An acidic aspartate, set in a short turn between two strands, marked the middle of the binding site on bacterial ribonuclease H. The binder designed against this site was a 63-residue miniprotein with three helices. All structures and changes in binding described here were computed, and none was measured.

Target sequence: MTDTQAGTTTQTQVVIYTDGACKGNPGPGGWGVLLAMGDTEKELFGGEPVTTNNRMEMTAVIEALAALKRPCRVTLYLDSEYVRKGITEWIHGWKARGWRTAAKAPVKNVDLWQRLDALVTSSGHKIDWRWVKGHNGDPGNERADALANQGVERALGRR

Starting binder: QSFGMSMAQKSDLYRRLKRRGLSPEEIRRRVRREAAAYRRRNDNPAGRAAFAALAREFREILR

Here is the predicted structure of the unmutated complex.
């Protein structure tokens, strides 16, 4: 009986699936994104010739959120424990320590973490993070995985 | 896509059926059946208008 307040609950809703792929660590990698609202979809992908799987998984999320021009309610499906733990656990300590580990070493992948943090905290999005197991039949995850592999092909010069 | 089930709806149905223990083949068959029924229900003037409005909003929020 509390859903009569349409104005505060009508924020644009988008569903997103992301995935990353990399041949080697480091090696050629790719990232893939499926954004959807209703039955309308937008596919994004890209590649890098020398990168890591964790960096490609982070890049997919960054590119997905950066594609939104205004605040949205986002349901984001991904299979990266690295990204999920960074966003939900590690980032709080990193920010409190000026982007250094407890041992005062530089945070690994800090360039991408700072970009992701800005998108998550400063863009006005409300993000529901949903972890899925990769290659488990979920059609959205399969689409994002295919896009990430297209990114790998692009990084290998197979346009 | 004309008036189809969204990827979010397909994923939600997939996850619900997987939790019930259905096989991958049965899940695929049910998702196809539901998607076809969904399309039939929405292939009318009101459905076309609603989906057109969503598509327009989506284009407006994307870079």
């Amino acid at each position: 009986m509390t859903d009569t307040q349409a104005g505060t609950t009508t924020q644009t809703q988008v569903v997103i699936y992301t995935d990353g792929a990399c041949k080697g660590n480091p090696g050629p990698g790719g990232w893939g994104v499926l954004l959807a609202m209703g039955d309308t979809e937008k596919e994004l992908f890209g590649g890098e010739p020398v990168t890591t799987n964790n960096r490609m998984e982070m890049t997919a999320v960054i590119e997905a959120l950066a594609a939104l021009k205004r605040p949205c309610r986002v349901t984001l499906y991904l299979d990266s424990e690295y990204v999920r733990k960074g966003i939900t656990e590690w980032i709080h300590g990193w920010k409190a320590r000026g982007w250094r580990t407890a041992a005062k070493a530089p945070v690994k992948n800090v360039d991408l973490w700072q970009r992701l943090d800005a998108l998550v905290t400063s863009s006005g999005h409300k993000i529901d993070w949903r972890w899925v197991k990769g290659h488990n039949g979920d059609p959205g995850n399969e689409r994002a995985d295919a896009l990430a592999n297209q990114g790998v092909e692009r990084a290998l010069g197979r346009r | 896509q004309s008036f189809g089930m969204s990827m979010a709806q397909k994923s939600d149905l997939y996850r619900r059926l997987k939790r019930r223990g259905l096989s991958p083949e049965e899940i695929r068959r049910r998702v196809r059946r539901e998607a076809a029924a969904y399309r039939r229900r929405n292939d009318n003037p009101a459905g076309r208008a609603a989906f057109a409005a969503l598509a327009r909003e989506f284009r407006e929020i994307l870079r």

That aspartate, the target's Asp39, hydrogen-bonded to the binder's backbone at Phe3 and Gly4. On one side of it, the binder's first helix lay against the target's Tyr17 and its stretch from Asn136 to Gly140. On the other, the third helix and tail covered the target's Leu35 to Lys42 hairpin and reached Lys69 and Arg70. Each trial made replacements in the template, meaning the best binder so far, and was compared with it.

## Trial 1: positions 10, 51 and 61

Lys10 to Arg, Phe51 to His and Ile61 to Val together gave a predicted gain. In the third helix, Phe51 had rested against the target's Asp39, whereas His51 hydrogen-bonded to it. A polar ring plausibly suited the carboxylate better, although this trial could not apportion credit. Arg10 still only grazed the target's Pro139, and Val61 kept the isoleucine's contacts with target Thr12, Lys69 and Arg70. All three replacements entered the template.

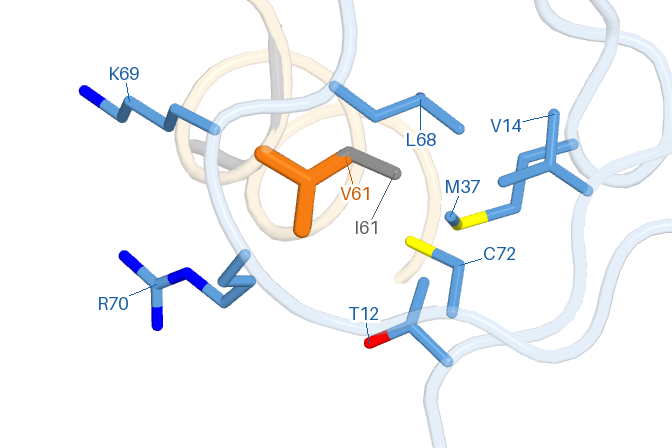
Ile61 to Val, with the old side chain in gray, the new one in orange, and target residues including Thr12, Lys69 and Arg70 in blue. Dashes in these pictures mark polar contacts in a single prediction; the description keeps to bonds found in a majority of the models.

## Trial 2: position 58

Phe58 to Gln was predicted to be neutral. The ring had reached from the third helix across both strands of the target's hairpin. Glutamine covered less, lying against target Met37 and Glu41, but hydrogen-bonded to Thr40 and the Glu41 backbone. These polar bonds may have offset the lost packing. The template kept Phe58.

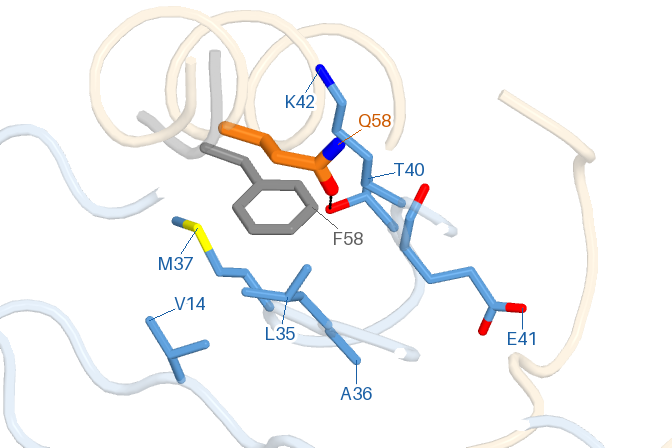
Phe58 to Gln beside the target's Met37, Thr40 and Glu41.

## Trial 3: positions 3, 58 and 61

With Phe3 to His, Phe58 to His and Val61 to Asn, predicted binding was far weaker. The original residues had met the target at Asp39, across the hairpin and around Lys69, respectively. The variant could not be placed reliably, so it offered no new contacts to interpret. Losing three hydrophobic side chains at once was one possible cause.

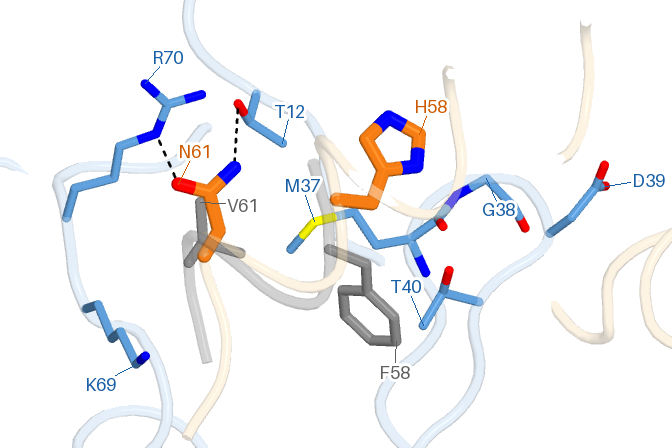
Phe58 to His and Val61 to Asn, with the target's Met37, Thr40 and Lys69.

## Trial 4: positions 5 and 14

Met5 to Ile and Tyr14 to Leu brought a large predicted loss. Tyr14, in the first helix, had hydrogen-bonded to the target's Asn136 backbone and lain along Gly137, Asp138 and Pro139. Leucine, shorter and without a hydroxyl, reached only Asp138. In the binder's opening loop, Ile5 lost the methionine's faint contact with target Asp39. The salt bridge from binder Arg15 to target Asp138 also disappeared, so the disturbance seemed to spread beyond the replaced residues.

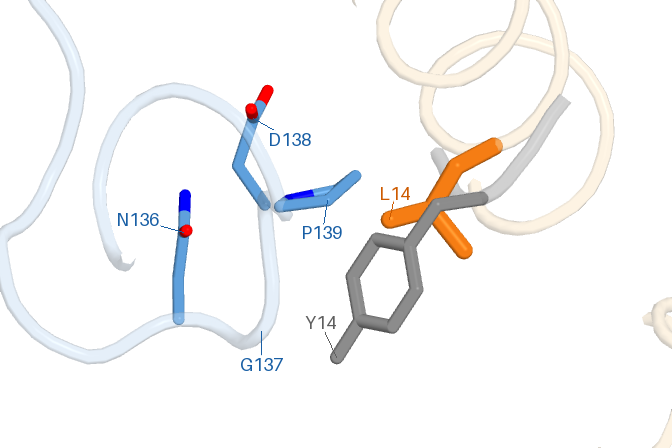
Tyr14 to Leu beside target residues Asn136 through Pro139.

## Trial 5: positions 11 and 62

Ser11 to Gln, paired with Leu62 to Gly, was expected to hurt considerably. The small serine in the first helix had hydrogen-bonded to the target's Tyr17 and Asp138. Glutamine pressed against both without those bonds, perhaps being too long to aim its amide at them. In the tail, glycine gave up the leucine's packing against target Lys42 and Ala67 and made a backbone hydrogen bond to Lys69. Either replacement could have been responsible.

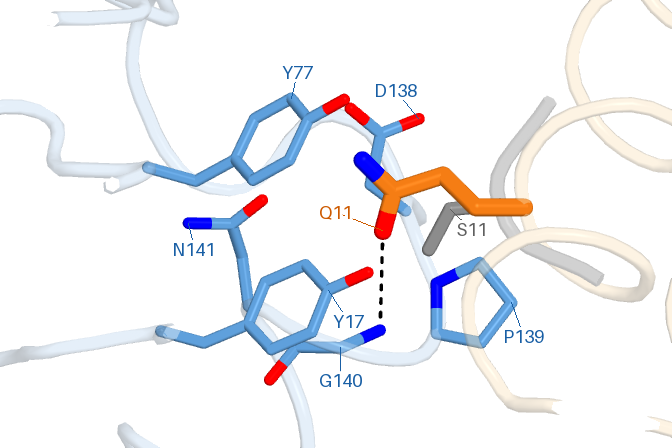
Ser11 to Gln among the target's Tyr17, Asp138 and Gly140.

## Trial 6: positions 51 and 54

His51 to Phe with Leu54 to Glu was predicted to be strongly deleterious. Restoring phenylalanine traded the hydrogen bond to the target's Asp39 for simple packing. One helical turn along, Glu54 still touched target Met37, but it set a charge against a nonpolar side chain on an already acidic hairpin. Both changes looked unfavorable, and their shares could not be separated.

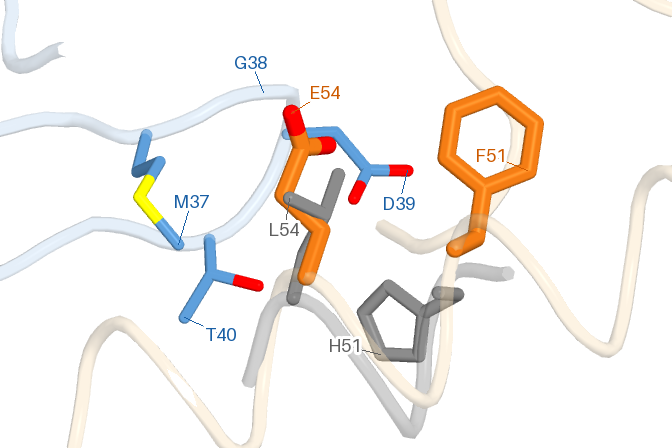
Leu54 to Glu and His51 to Phe near the target's Met37 and Asp39.

## Trial 7: positions 14, 58 and 60

A binder carrying Tyr14 to Met, Phe58 to Tyr and Glu60 to Tyr was predicted to bind much more weakly. Tyr58 preserved the ring's packing and added hydrogen bonds to the target's hairpin backbone, while Tyr60 exchanged a backbone bond to target Lys69 for contact with Arg70. Met14 retained only the target's Pro139. That shrunken contact was a plausible cause, though burying a hydroxyl at position 58 may also have cost more than its bonds returned.

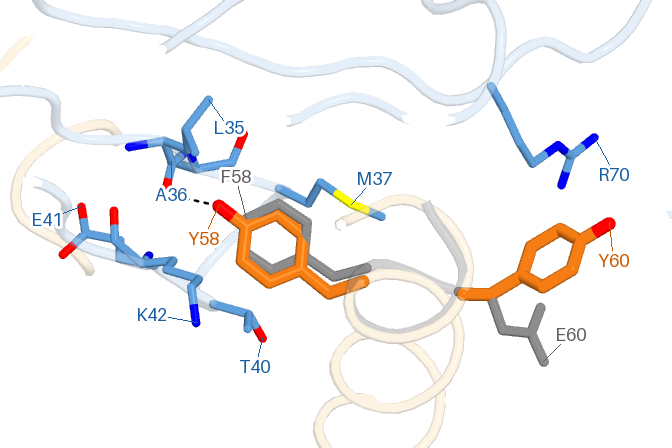
Phe58 to Tyr and Glu60 to Tyr, with the target's Leu35, Ala36, Lys42 and Arg70.

## Trial 8: positions 14, 58 and 61

Tyr14 to Gly, Phe58 to Tyr and Val61 to Ala produced a large predicted loss. No dependable arrangement of the complex emerged, so contacts could not explain it. Chemically, glycine removed the ring that had covered the target's Gly137 to Pro139 and may have loosened the first helix, while alanine offered less surface to target Thr12 and Arg70.

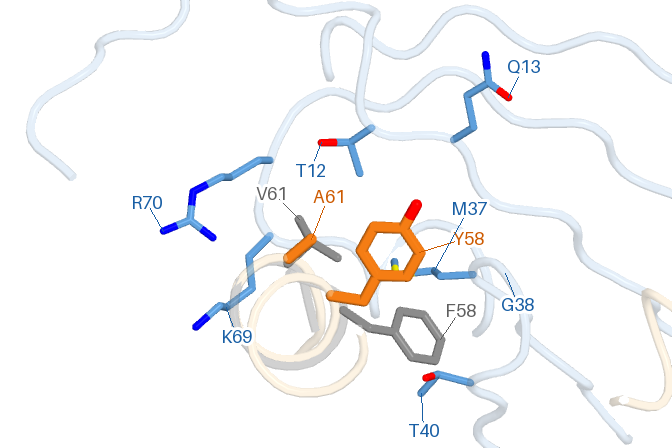
Phe58 to Tyr and Val61 to Ala, with the target's Thr12, Met37 and Arg70.

## Trial 9: position 18

Lys18 to Met left predicted binding about the same. The lysine, in the first helix, had leaned on the target's Asn136, which methionine only brushed. Neither this peripheral contact nor the positive charge appeared to contribute much, and the template kept Lys18.

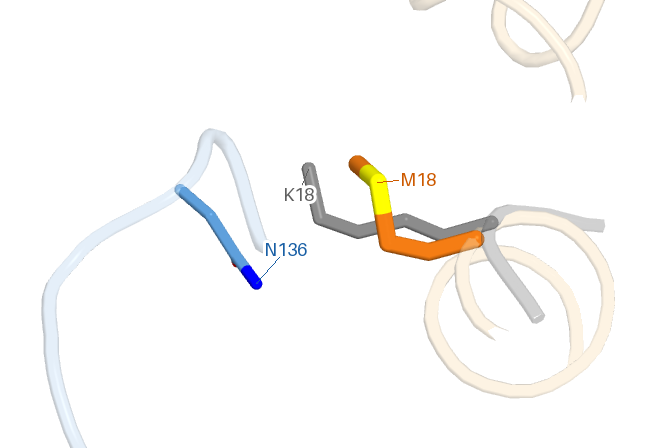
Lys18 to Met next to the target's Asn136.

## Trial 10: position 14

Tyr14 to Leu, this time alone, was predicted to be deleterious. Leucine lost the hydrogen bond to the target's Asn136 backbone and scarcely reached Gly137, Asp138 and Pro139. A broad, flat ring probably fitted this stretch better than a short, branched side chain. The loss was smaller than in trial 4, suggesting that Met5 to Ile had added to the harm there.

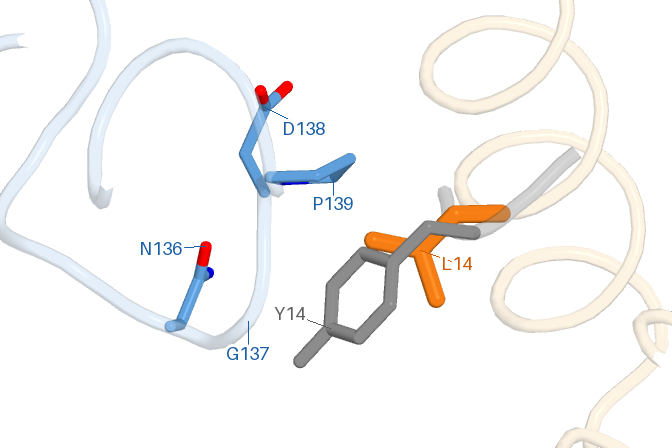
Tyr14 to Leu with the target's Asn136, Gly137, Asp138 and Pro139.

## Trial 11: position 7

Met7 to Gly made predicted binding stronger. At the start of the first helix, methionine had packed against the target's Tyr17, Leu34, Pro139, Gly140 and Arg143. Glycine gave all of that up and made a backbone hydrogen bond to target Glu41. The binder's neighboring Ser6 now bonded to the target's Gly38 backbone and touched Asp39 and Glu41. The contacts alone did not show why this exchange was favorable. Gly7 joined the template.

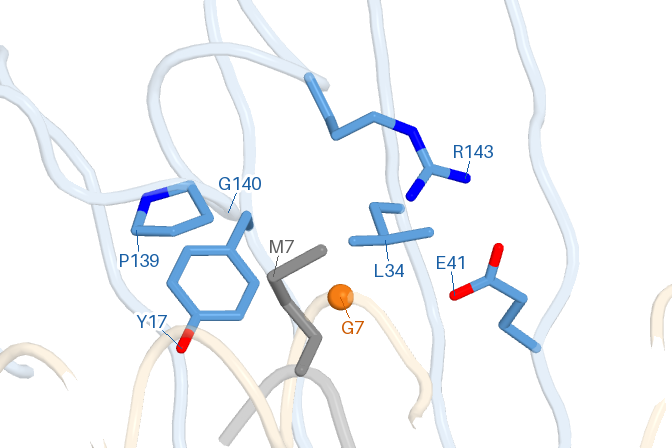
Met7 to Gly amid the target's Tyr17, Leu34, Glu41 and Pro139.

## Trial 12: position 9

Gln9 to Tyr was expected to hurt badly. From the first helix, glutamine had sat against the target's Gly38 and Asp39, whereas tyrosine found no lasting contact. The binder's Leu54 and Phe58 also lost some of their packing, which suggested that the bulky ring had disturbed how the helices closed around the hairpin.

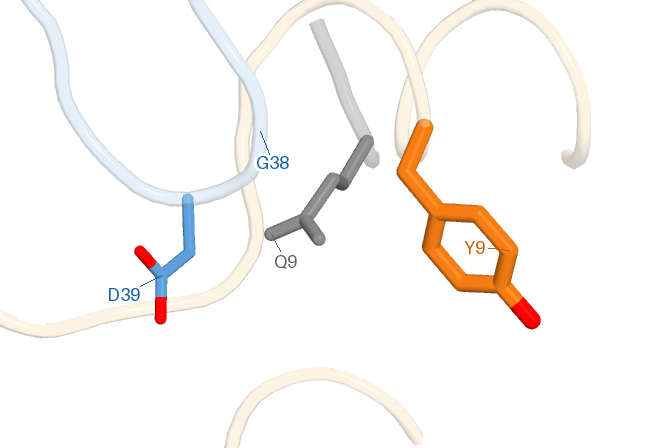
Gln9 to Tyr by the target's Gly38 and Asp39.

## Trial 13: positions 14 and 62

With Tyr14 to Trp and Leu62 to Val, the binder was predicted to bind more tightly. Tryptophan kept an aromatic face along the target's Asn136 to Pro139, and its backbone hydrogen-bond partner became Gly137 instead of Asn136. Val62 met target Leu35 in place of Lys42 and Ala67, while the binder's Arg59 and Arg63 gained backbone bonds to target Lys69 and Lys42. The benefit could have come from either end of the interface, and both replacements were carried forward.

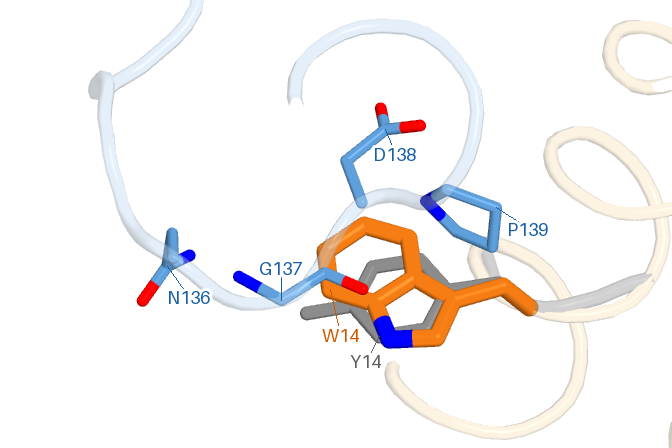
Tyr14 to Trp along target residues Asn136 through Pro139.

## Trial 14: position 52

Ala52 to Arg was expected to make little difference. Neither residue held a contact with the target, so this third-helix position presumably faced away from it and had room for a long, charged side chain. The template stayed as it was.

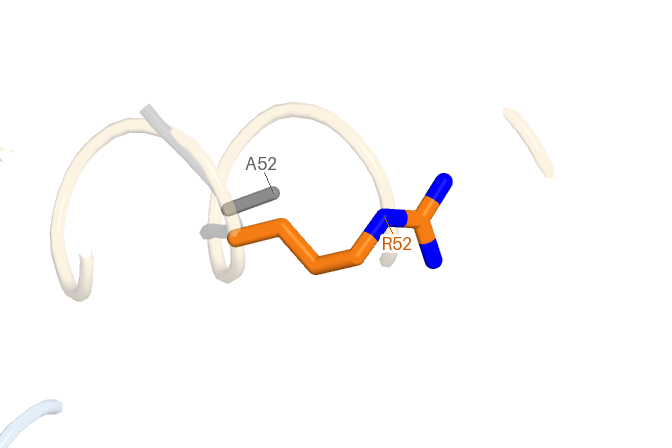
Ala52 to Arg, with no target residue near enough to be drawn.

## Trial 15: positions 4, 7 and 36

Gly4 to Leu, Gly7 to Ile and Ala36 to Glu gave a predicted loss. Isoleucine recovered much of the packing once made by Met7, including that with the target's Tyr17 and Leu34, but lost the backbone bond to Glu41. Leu4 only skimmed target Asp39, as glycine had, and binder position 36 in the second helix stayed clear of the target. The most visible change was therefore at position 7, though that did not make it the cause.

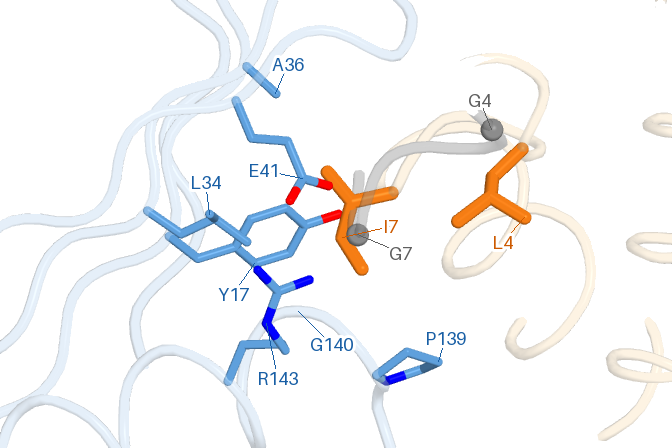
Gly7 to Ile and Gly4 to Leu, with the target's Tyr17, Leu34 and Glu41.

## Trial 16: position 4

After Gly4 to Leu alone, predicted binding was weaker. Both residues made only glancing contact with the target's Asp39, so the contacts gave no explanation. The binder's opening loop may have needed a backbone shape that glycine adopts more easily. This replacement could have accounted for the loss in trial 15.

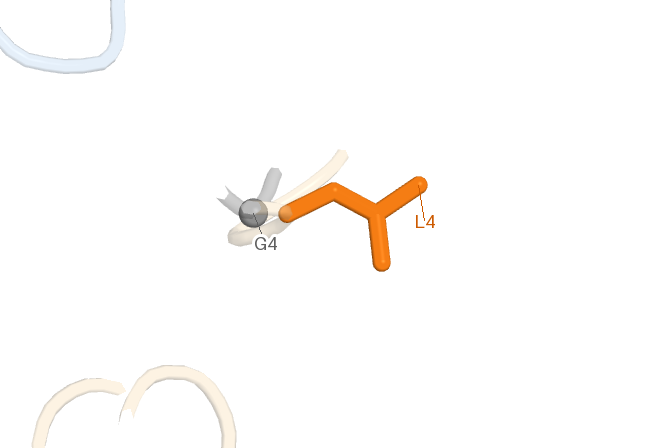
Gly4 to Leu, with no target residue close enough to appear.

## Trial 17: positions 7 and 42

Gly7 to Ile with Asn42 to Gly was predicted to be neutral. Isoleucine again traded the bond to the target's Glu41 for packing against Tyr17, Leu34, Pro139 and Gly140, and binder Ser6 lost the contacts gained in trial 11. Binder position 42, in the second helix, had no stable target contact before or after. Unless it compensated indirectly, the two arrangements at position 7 were of similar value. Neither replacement was kept.

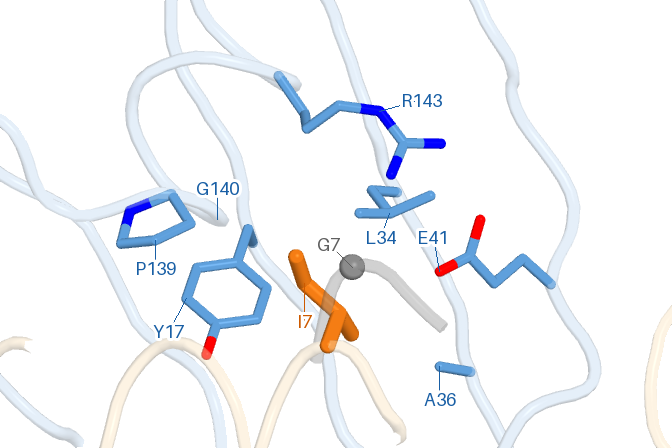
Gly7 to Ile among the target's Tyr17, Leu34, Pro139 and Gly140.

## Trial 18: positions 4, 38 and 55

Together, Gly4 to Ser, Tyr38 to His and Ala55 to Ile were expected to hurt. Tyr38 had reached from the second helix to hydrogen-bond with the target's Asp39, and the shorter histidine touched it without bonding. Positions 4 and 55 stayed in marginal contact with target Asp39 and Thr40. The missing bond, the removal of the loop glycine, or both may have been responsible.

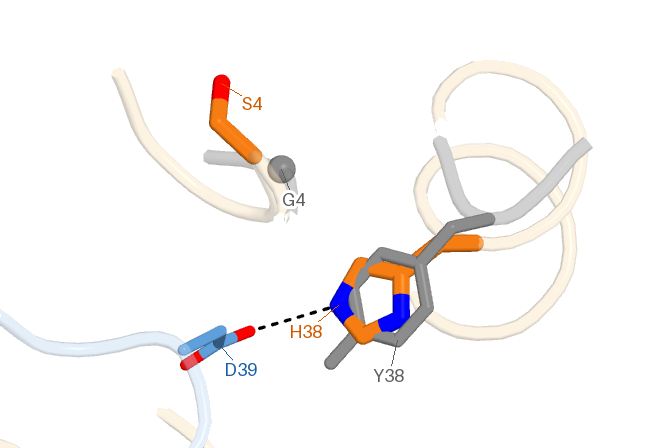
Tyr38 to His and Gly4 to Ser around the target's Asp39.

## Trial 19: positions 7, 38 and 60

Gly7 to Ala, Tyr38 to Asn and Glu60 to Trp weakened predicted binding. Alanine preserved the backbone bond to the target's Glu41, but Asn38 no longer engaged target Asp39. Trp60 settled against the target's Arg70, which lost its salt bridge to binder Glu57. Both this trial and the previous one pointed to a role for Tyr38, without isolating it.

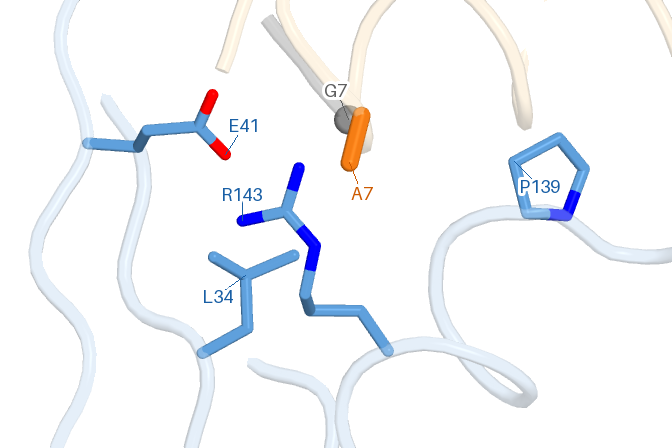
Gly7 to Ala near the target's Leu34, Glu41, Pro139 and Arg143.

## The resulting design

The best design overall was the template from trial 13, which had a confidently modelled interface and was predicted to bind far more tightly than the starting binder. It carried Met7 to Gly, Lys10 to Arg, Tyr14 to Trp, Phe51 to His, Ile61 to Val and Leu62 to Val.

Final binder: QSFGMSGAQRSDLWRRLKRRGLSPEEIRRRVRREAAAYRRRNDNPAGRAAHAALAREFREVVR

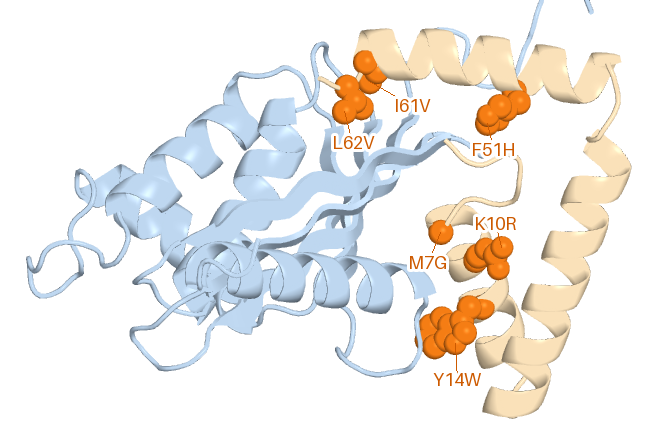
The whole final complex, with the target in pale blue, the binder in pale orange, and side chains that differ from the start as orange spheres.

In the binder's first helix, the predictions favored an aromatic hydrogen-bond donor at position 14, lying along the target's Asn136 to Pro139. Nearby, the binder's small Ser11 and positively charged Arg15 engaged target Tyr17 and Asp138. Glycine was preferred to methionine at position 7, although isoleucine appeared tolerable.

Around the target's Asp39, the favored design offered hydrogen-bond donors from Tyr38 and His51. It covered the rest of the hairpin and the adjoining surface with nonpolar Leu54, Phe58, Val61 and Val62, though glutamine served about as well at position 58. Most of these preferences rested on combined replacements and so were less certain.

The predictions argued most directly against leucine at binder positions 4 and 14 and tyrosine at position 9. More tentatively, they disfavored a longer side chain at 11, an acid at 54, and giving up the side-chain hydrogen bonds to the target's Asp39.